The surface covered by this nanobody was mostly a face of β-strands, where lysine and arginine side chains lay among nonpolar and aromatic ones. It belonged to a surface antigen domain-containing protein from an endosymbiont of Galathealinum brachiosum.

The target sequence, possibly a single domain of that protein: MYDLNINRKLLLIAVTLLTPFQLNASNVGFLKYAVITDFTESDILKLQKEYTQVLKNNKPGDRHNWFNAETGNRGEITVIKQYKQKDSICKRLKLRNQSKKQSAVSYFNFCSIDNQWKVVN

The starting nanobody: QVQLAETGGGLVQPGGARTLSCAASESSIDFIEMGWYRQAPGKPRELVAEIFEGGITTYGDSLKGRFTISRDNAANTVNLQMNNLAPEDTALYYCNAVYQDGGITLEYWGQGTQVTVSS

Predicted starting complex, target first:
């Protein structure tokens, strides 16, 4: 018999590593749980750049689509809440990440601390 | 096990209106969002509308103004009012809900309800 489609697809994440680092940004390891197994390091860097712009520019209810021409992968970032916590401005983002075969959604809180956006979960 | 049940699909004439409704089998679950997606034959599934627990709504491109999403949190239902329907709105419409607890995210999909706008 045959059930070709299942045999090796216990897809788990091979999140390509972002080497953390020079931009004094918080650790991006949290993105391992937000991405799908088809995402490459190029996709992770694209996503990080795009949500950084969303945090800077977008308001609750705004949707932001991105596309990585190198991989064909894409996503959508939505600001779903803005609030204050301990004198910091915070935003909750929805991240939908997509390839041709997979789609996943995740949610993260970011706060502006010392003029830098940091994930606070 | 949570199940989402869509109702309200069917045949409608161009320019007409229709309300889709979706109910979750577990009325006590607090979903972080509920929404609607659609898929026409040969096309990828696309966002129609979503509503988040804080009341924020988003809409697929060019659908705002014609389509309105609303939610009854107590009944765990989400409704989609569709106005001025056109043949390009013909699609299978899926209800979607997302539950998040303690770092676990669970996404639920209904089986879909067909809306067909006659030409």
């Amino acid at each position: 018999m045959y059930d070709l489609n299942i045999n090796r697809k216990l897809l788990l994440i091979a999140v390509t590593l972002l080497t953390p680092f020079q931009l004094n940004a918080s650790n991006v390891g949290f993105l391992k749980y937000a991405v799908i197994t088809d995402f490459t390091e190029s996709d992770i860097l694209k996503l990080q750049k795009e949500y950084t712009q969303v945090l800077k520019n977008n308001k609750p209810g705004d949707r932001h689509n991105w596309f990585n021409a190198e991989t064909g992968n894409r996503g959508e970032i939505t600001v779903i809440k803005q609030y204050k916590q301990k004198d910091s401005i915070c935003k909750r983002l929805k991240l939908r990440n997509q390839s041709k075969k997979q789609s996943a959604v995740s949610y993260f809180n970011f706060c502006s601390i010392d003029n830098q956006w940091k994930v606070v979960n | 096990q949570v199940q989402l049940a869509e109702t309200g699909g069917g045949l409608v004439q161009p320019g007409g209106a229709r309300t889709l409704s979706c109910a979750a089998s577990e009325s006590s679950i607090d979903f972080i969002e509920m929404g609607w997606y659609r898929q026409a034959p040969g096309k990828p599934r696309e966002l129609v509308a979503e509503i988040f627990e804080g009341g924020i709504t988003t809409y697929g491109d060019s659908l705002k103004g014609r389509f309105t999403i609303s939610r009854d949190n107590a009944a765990n239902t989400v409704n989609l009012q569709m106005n001025n329907l056109a043949p390009e709105d013909t699609a299978l419409y899926y209800c979607n809900a997302v539950y998040q607890d303690g770092g676990i995210t669970l996404e639920y999909w209904g089986q879909g309800t067909q809306v067909t706008v006659s030409s």

Every structure and every verdict on binding here came from prediction, with nothing measured. Numbering is sequential along each chain and follows no antibody scheme.

In the starting model, binder E33, E50 and F52 gathered around target K94, while binder I32, V98 and Q100 lay against target Y107. Binder D61 and E107 formed salt bridges with target R63 and R96, respectively. Each variant was built on the best design so far, initially this one.

Binding with E to M at position 33 and V to M at position 98 was predicted to worsen sharply. In CDR1, E33 had paired with target K94 and hydrogen-bonded to target Y107, while V98 in CDR3 rested on target V105 and Y107. Methionine lacks the carboxylate and outgrows valine, so either substitution could explain why no reliable placement emerged.

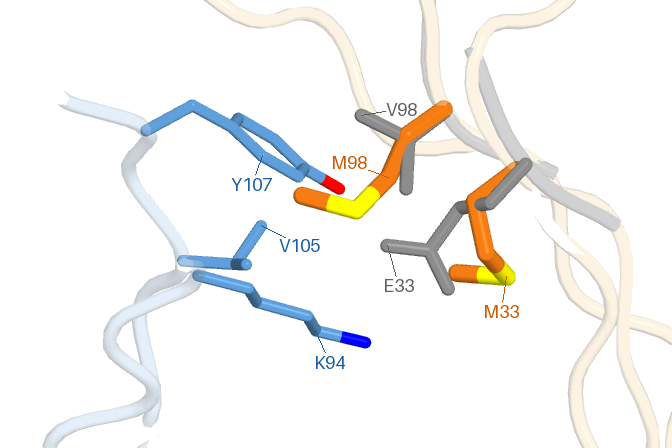
Positions 33 (E to M) and 98 (V to M), old side chains gray and new orange, with target K94, V105 and Y107 in blue. Throughout, dashed lines are the polar contacts of just the one model drawn; the description keeps to bonds found in a majority of the models.

With E to D at position 50 and T to I at position 58, both in CDR2, modelled affinity was far below that of the start. Binder E50 had bridged to target K94 despite sitting near the target's acidic E76, and T58 had touched target G61 and R63. Aspartate may have fallen short of the lysine, but the complex was too uncertain to tell.

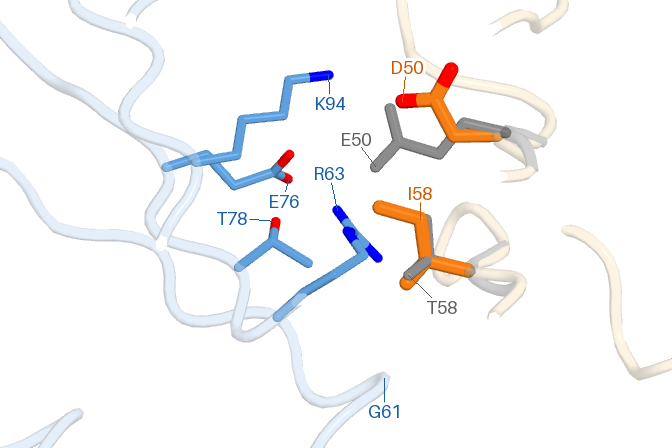
Positions 50 (E to D) and 58 (T to I), with target G61, R63, E76 and K94.

Next came E to W at position 33 and E to N at position 107, a variant expected to bind much more weakly. It found no convincing pose. The substitutions removed the acidic partners of target K94 and R96, from CDR1 and CDR3 respectively, probably a heavy loss on so basic a surface.

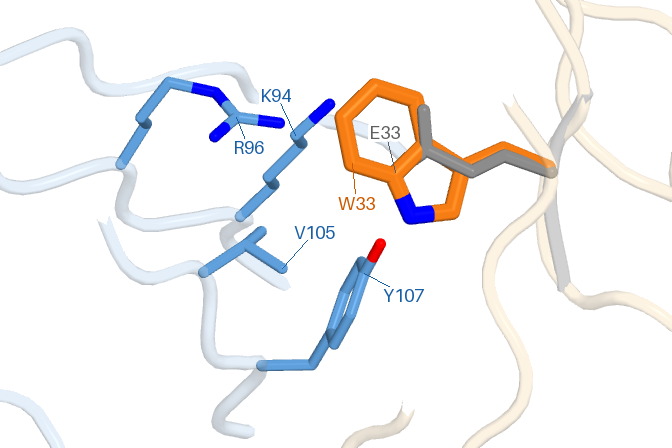
Position 33 (E to W), with target K94, R96 and Y107.

Predicted binding with F to D at position 52 and E to Y at position 107 fell steeply, leaving no dependable structure. The F52 ring in CDR2 had covered target T78, I80 and K94. Aspartate offers little such nonpolar surface, and tyrosine could not replace the charge facing target R96.

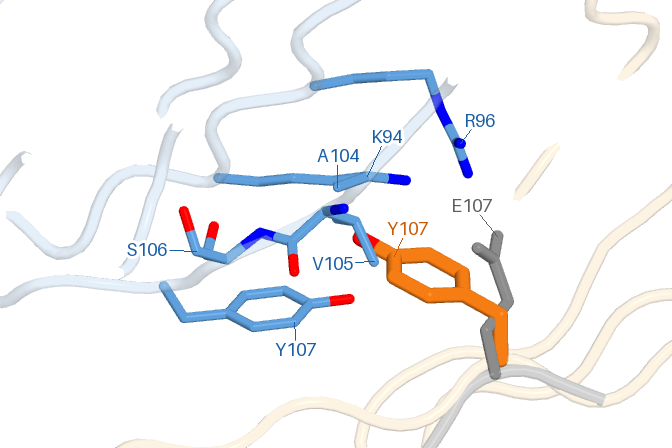
Position 107 (E to Y), with target K94, R96 and V105.

For F to S at position 52 and T to V at position 58, computed affinity was far lower, and the binder's placement was unresolved. Valine roughly preserves threonine's shape beside target G61 and R63, so the missing ring seemed the likelier cause, although the two were not separated.

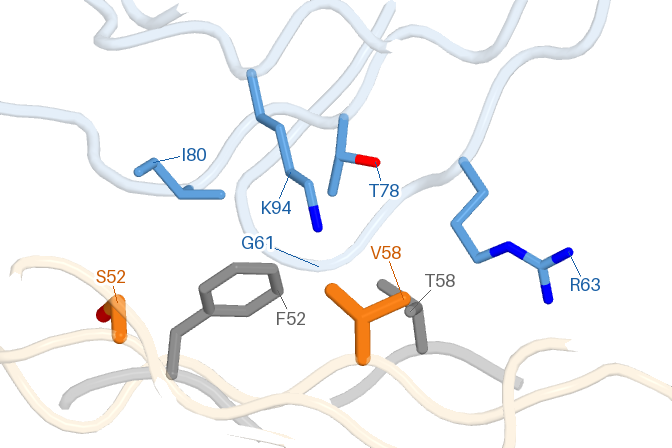
Positions 52 (F to S) and 58 (T to V), with target G61, R63, I80 and K94.

A variant with F to Y at position 52 and E to D at position 53 was predicted to bind far more weakly. Tyrosine stayed on target I80 and K94 but left T78, and binder V98 lost target V105. Yet D53 gained a salt bridge to target R92, which E53 had only grazed. These mixed changes did not explain so large a drop.

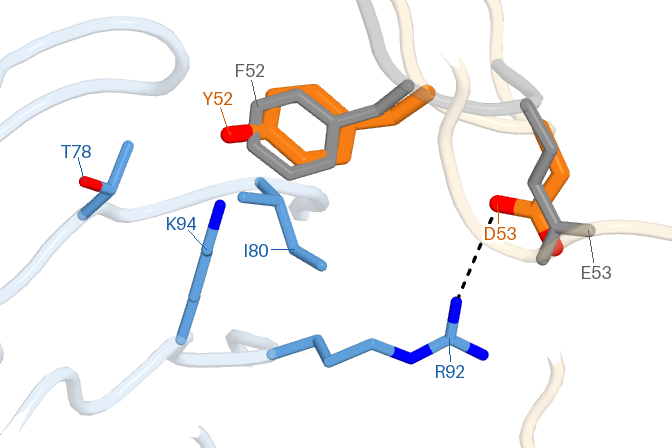
Positions 52 (F to Y) and 53 (E to D), with target T78, I80, R92 and K94.

Binding with E to T at position 33 and Y to V at position 59 was computed to be much poorer, with no trustworthy pose. Threonine could not keep the salt bridge to target K94. In CDR2, Y59 had met target R63 through a backbone hydrogen bond, so any effect of valine may have been indirect.

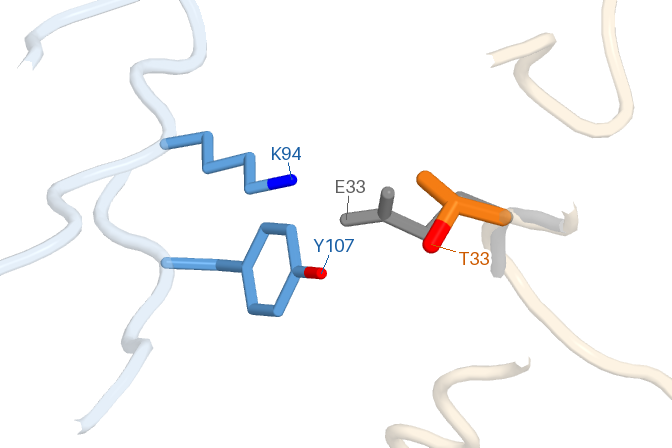
Position 33 (E to T), with target K94 and Y107.

With Q to E at position 100 and G to R at position 103, both in CDR3, predicted affinity rose above that of the start. Binder E100 still lay against target Y107, and the former hydrogen bond to target R92 became a salt bridge. Since R103 made no lasting contact in this model, the new charge pair was a plausible, unproven explanation. Both substitutions were carried forward.

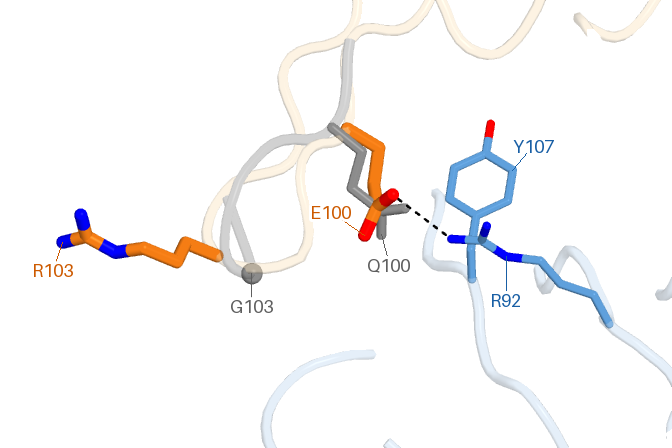
Positions 100 (Q to E) and 103 (G to R), with target R92 and Y107.

Onto that design went I to E at position 56 and T to I at position 58, and the result was expected to bind more strongly. Position 56 moved from target P60 to I80 and K81, where a lysine may suit an acid, though no salt bridge appeared. I58 stayed against target G61 and R63. Binder T105 gained a hydrogen bond to the backbone of target V105, and binder E50 no longer crowded target E76. Together these apparently outweighed losing the contacts of binder F52 and Y59 with target T78 and R63. This became the best design so far, and its isoleucine cast suspicion on D50 in the earlier pairing.

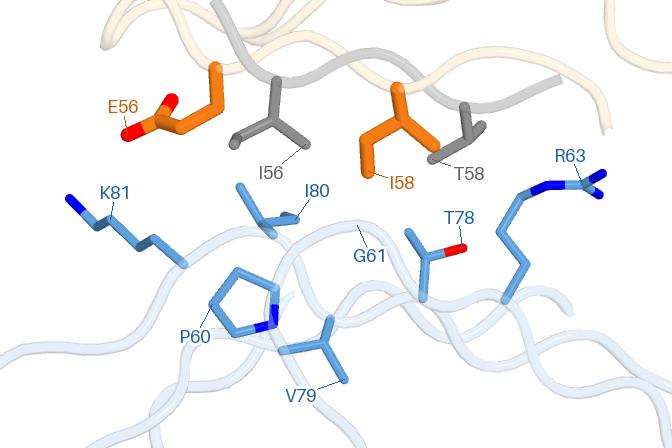
Positions 56 (I to E) and 58 (T to I), with target P60, G61, R63, I80 and K81.

Modelled binding with E to D at position 33 and I to S at position 58 worsened against this new best. D33 kept both polar links but no longer lay along target K94, and serine traded isoleucine's packing for a hydrogen bond to the backbone of target G61. Binder E56 also slipped from target I80 and K81 to P60. Lost packing may have cost more than the new contacts returned.

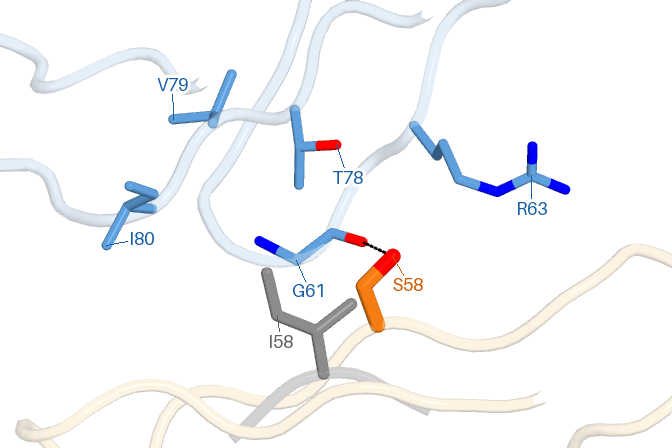
Position 58 (I to S), with target G61, R63 and T78.

For E to D at position 33 and E to V at position 56, predicted affinity was far below that of the best design so far. D33 again gave up packing against target K94, and V56 only brushed target G61 and I80. The binder shifted, losing the hydrogen bond from its T105 to target V105. A salt bridge regained between E100 and target R92 evidently did not compensate.

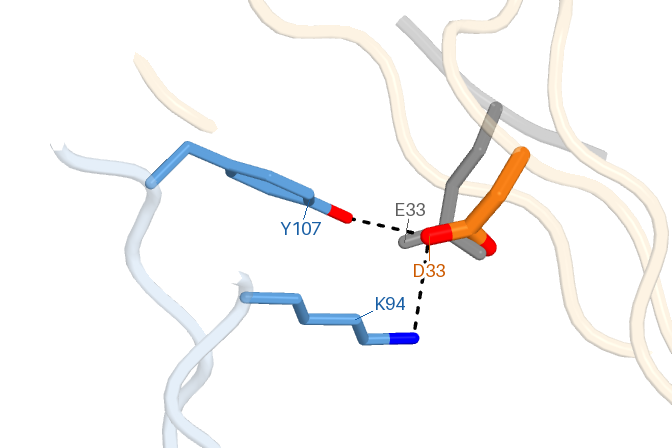
Position 33 (E to D), with target K94 and Y107.

The variant carrying F to Y at position 52 and R to L at position 103 was computed to bind more weakly. Tyrosine kept target I80 but lost K94. In the best design so far, R103 had come to rest on the target's helical Y33 and hydrogen-bond to it, whereas leucine found no stable partner. Either loss could have mattered.

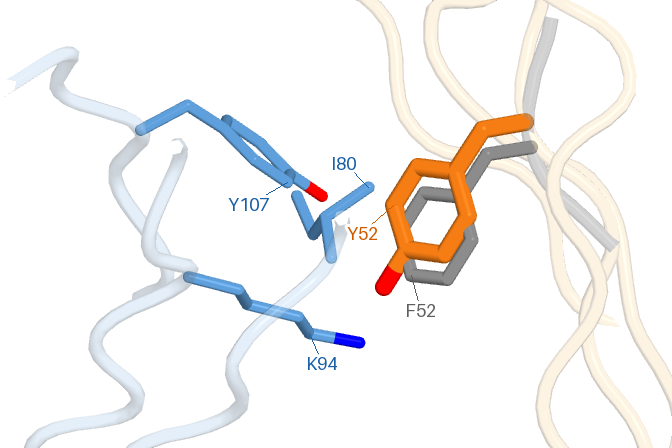
Position 52 (F to Y), with target I80, K94 and Y107.

Binding with E to D at position 33 and E to K at position 107 was predicted to deteriorate greatly, and no credible complex emerged. Besides shortening the acid at target K94, this pair put a positive charge where target R96 had met a negative one, probably turning attraction into repulsion.

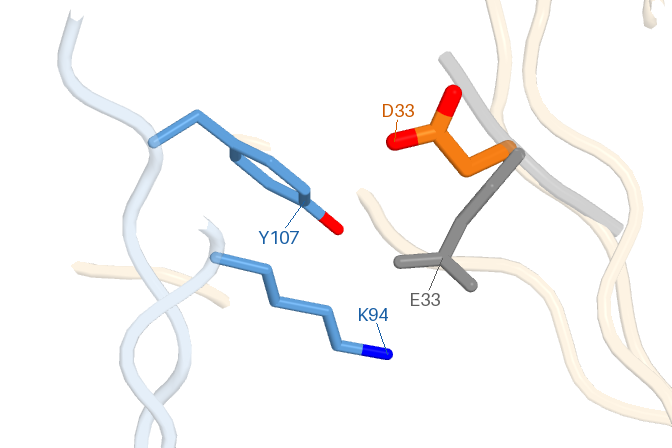
Position 33 (E to D), with target K94 and Y107.

With I to V at position 32 and R to N at position 103, modelled affinity was about the same. V32 in CDR1 still touched target Y107, now joined by binder E100, and N103 stayed against target Y33 without the hydrogen bond. That bond therefore seemed dispensable, but neither substitution was kept.

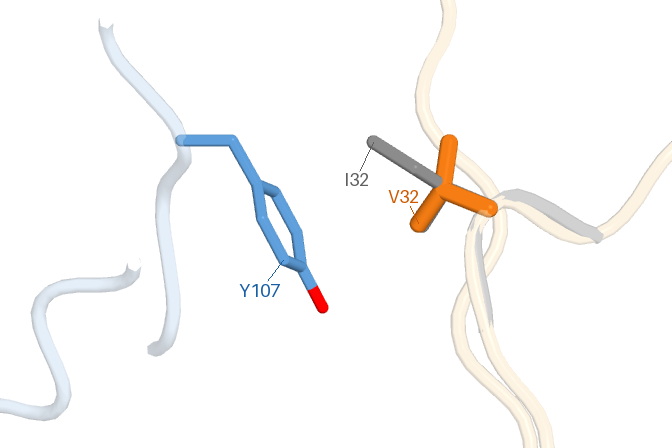
Position 32 (I to V), with target Y107.

Then came I to R at position 58 and V to A at position 98, giving weaker expected binding. Arginine added contact with target T78 but brought its charge close to target R63. Alanine scarcely reached target V105 and Y107, which valine had covered. Both repulsion and a packing gap were plausible costs.

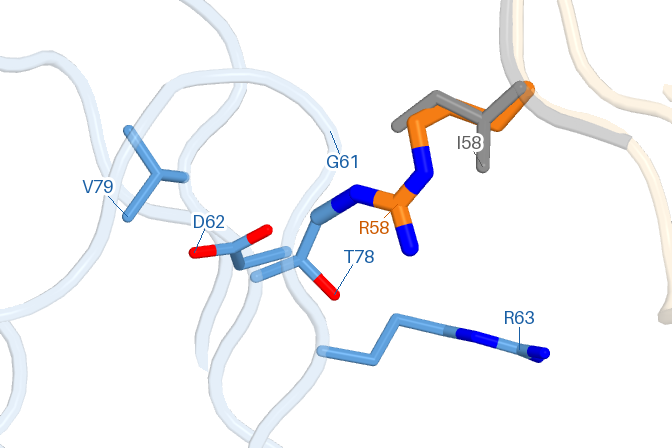
Position 58 (I to R), with target G61, R63 and T78.

Computed binding with I to Y at position 32 and E to G at position 107 dropped sharply, and the new contacts could not be assigned. Glycine removed the salt bridge to target R96 and may have loosened CDR3, while tyrosine may have been too bulky for isoleucine's place against target Y107.

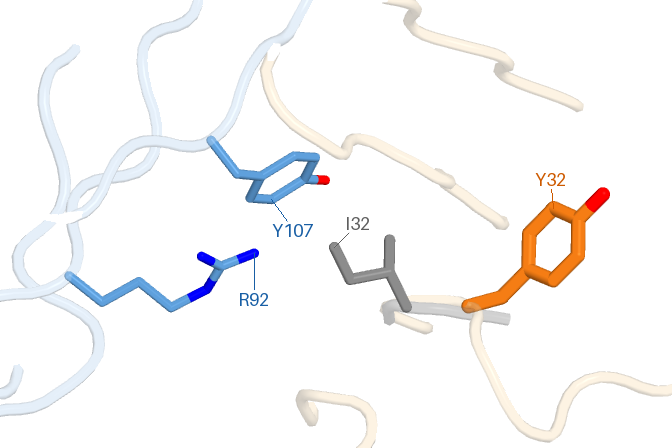
Position 32 (I to Y), with target R92 and Y107.

For I to V at position 32 and E to D at position 107, predicted affinity was much lower. V32 still met target Y107 and D107 still paired with target R96, so the contacts offered no explanation. Because V32 had been tolerated alongside N103, the shorter acid was the stronger suspect.

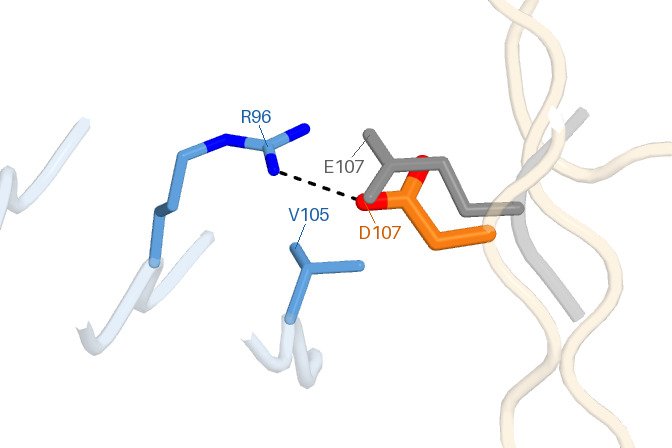
Position 107 (E to D), with target R96 and V105.

Combining I to T at position 32 with F to Y at position 52 gave a variant modelled to bind more weakly. T32 remained on target Y107 and Y52 on target I80 and K94, although binder V98 lost target V105. Each substitution brought a hydroxyl into a largely nonpolar contact, perhaps at a cost in desolvation.

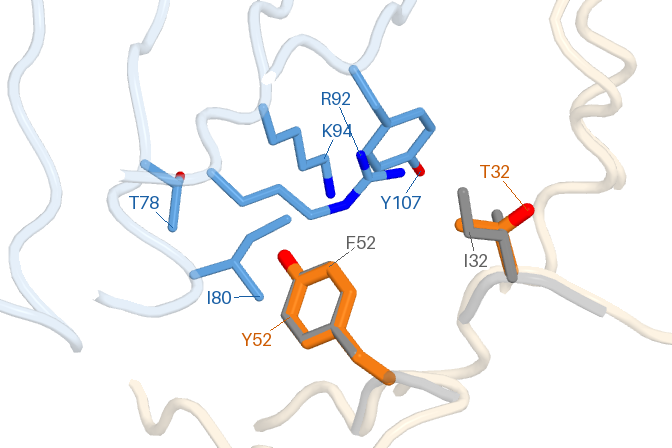
Positions 32 (I to T) and 52 (F to Y), with target I80, K94 and Y107.

Binding with E to Y at position 56 and E to M at position 100 was predicted to worsen. Y56 kept target K81 but lost I80. M100 settled against target Y107, whereas E100 in the best design so far only skimmed that ring and target R92. Removing two acids near basic residues may have outweighed the added packing.

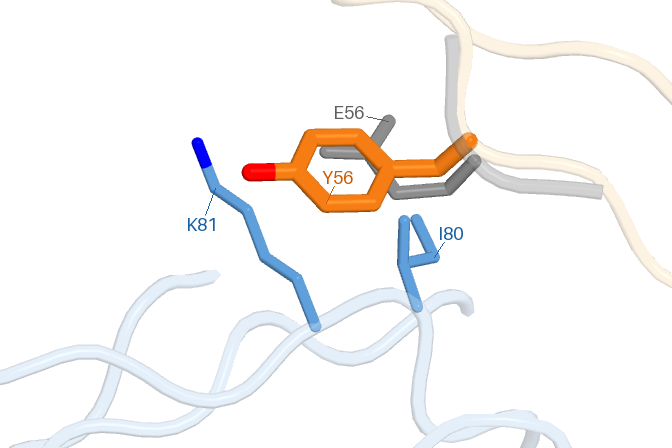
Position 56 (E to Y), with target I80 and K81.

The best design overall carried I to E at position 56, T to I at position 58, Q to E at position 100 and G to R at position 103. Its interface was modelled with confidence, and its predicted binding was far better than that of the start.

Its sequence: QVQLAETGGGLVQPGGARTLSCAASESSIDFIEMGWYRQAPGKPRELVAEIFEGGETIYGDSLKGRFTISRDNAANTVNLQMNNLAPEDTALYYCNAVYEDGRITLEYWGQGTQVTVSS

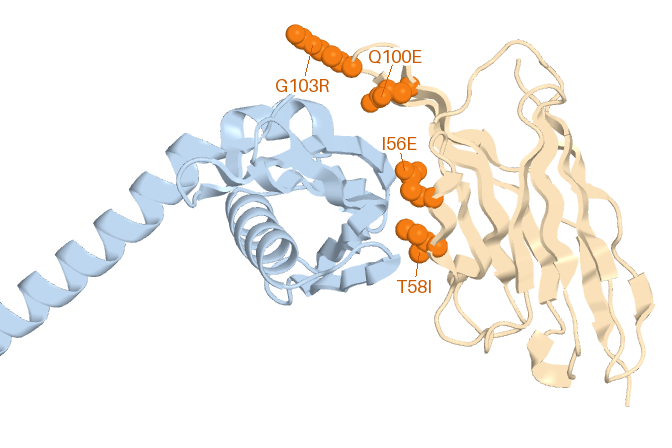
The whole final complex, with the target pale blue, the binder pale orange and the substituted side chains as orange spheres.

Taken together, the predictions favored a binder that met this target's basic side chains with acids and covered the patches between them with nonpolar groups. Substitutions always came in pairs, so each positional preference remained an inference. The core comprised binder E33 and E50 at target K94, binder E107 at target R96, and binder F52 over target I80 and K94. Around it, the models preferred isoleucine at position 58 against target G61 and R63, valine at 98 against target V105 and Y107, and isoleucine or valine at 32. Glutamates at 56 and 100 accompanied the gains, and position 103 accepted arginine or asparagine beside target Y33. Binder L47, D61 and T105 also made contacts but were never varied.

The predictions argued against removing, reversing or even shortening the core glutamates, since aspartate variants fared worse even where the salt bridge survived. They also disfavored replacing binder F52, even with tyrosine, shrinking the side chains at 58 and 98, and placing a positive charge beside target R63 or R96.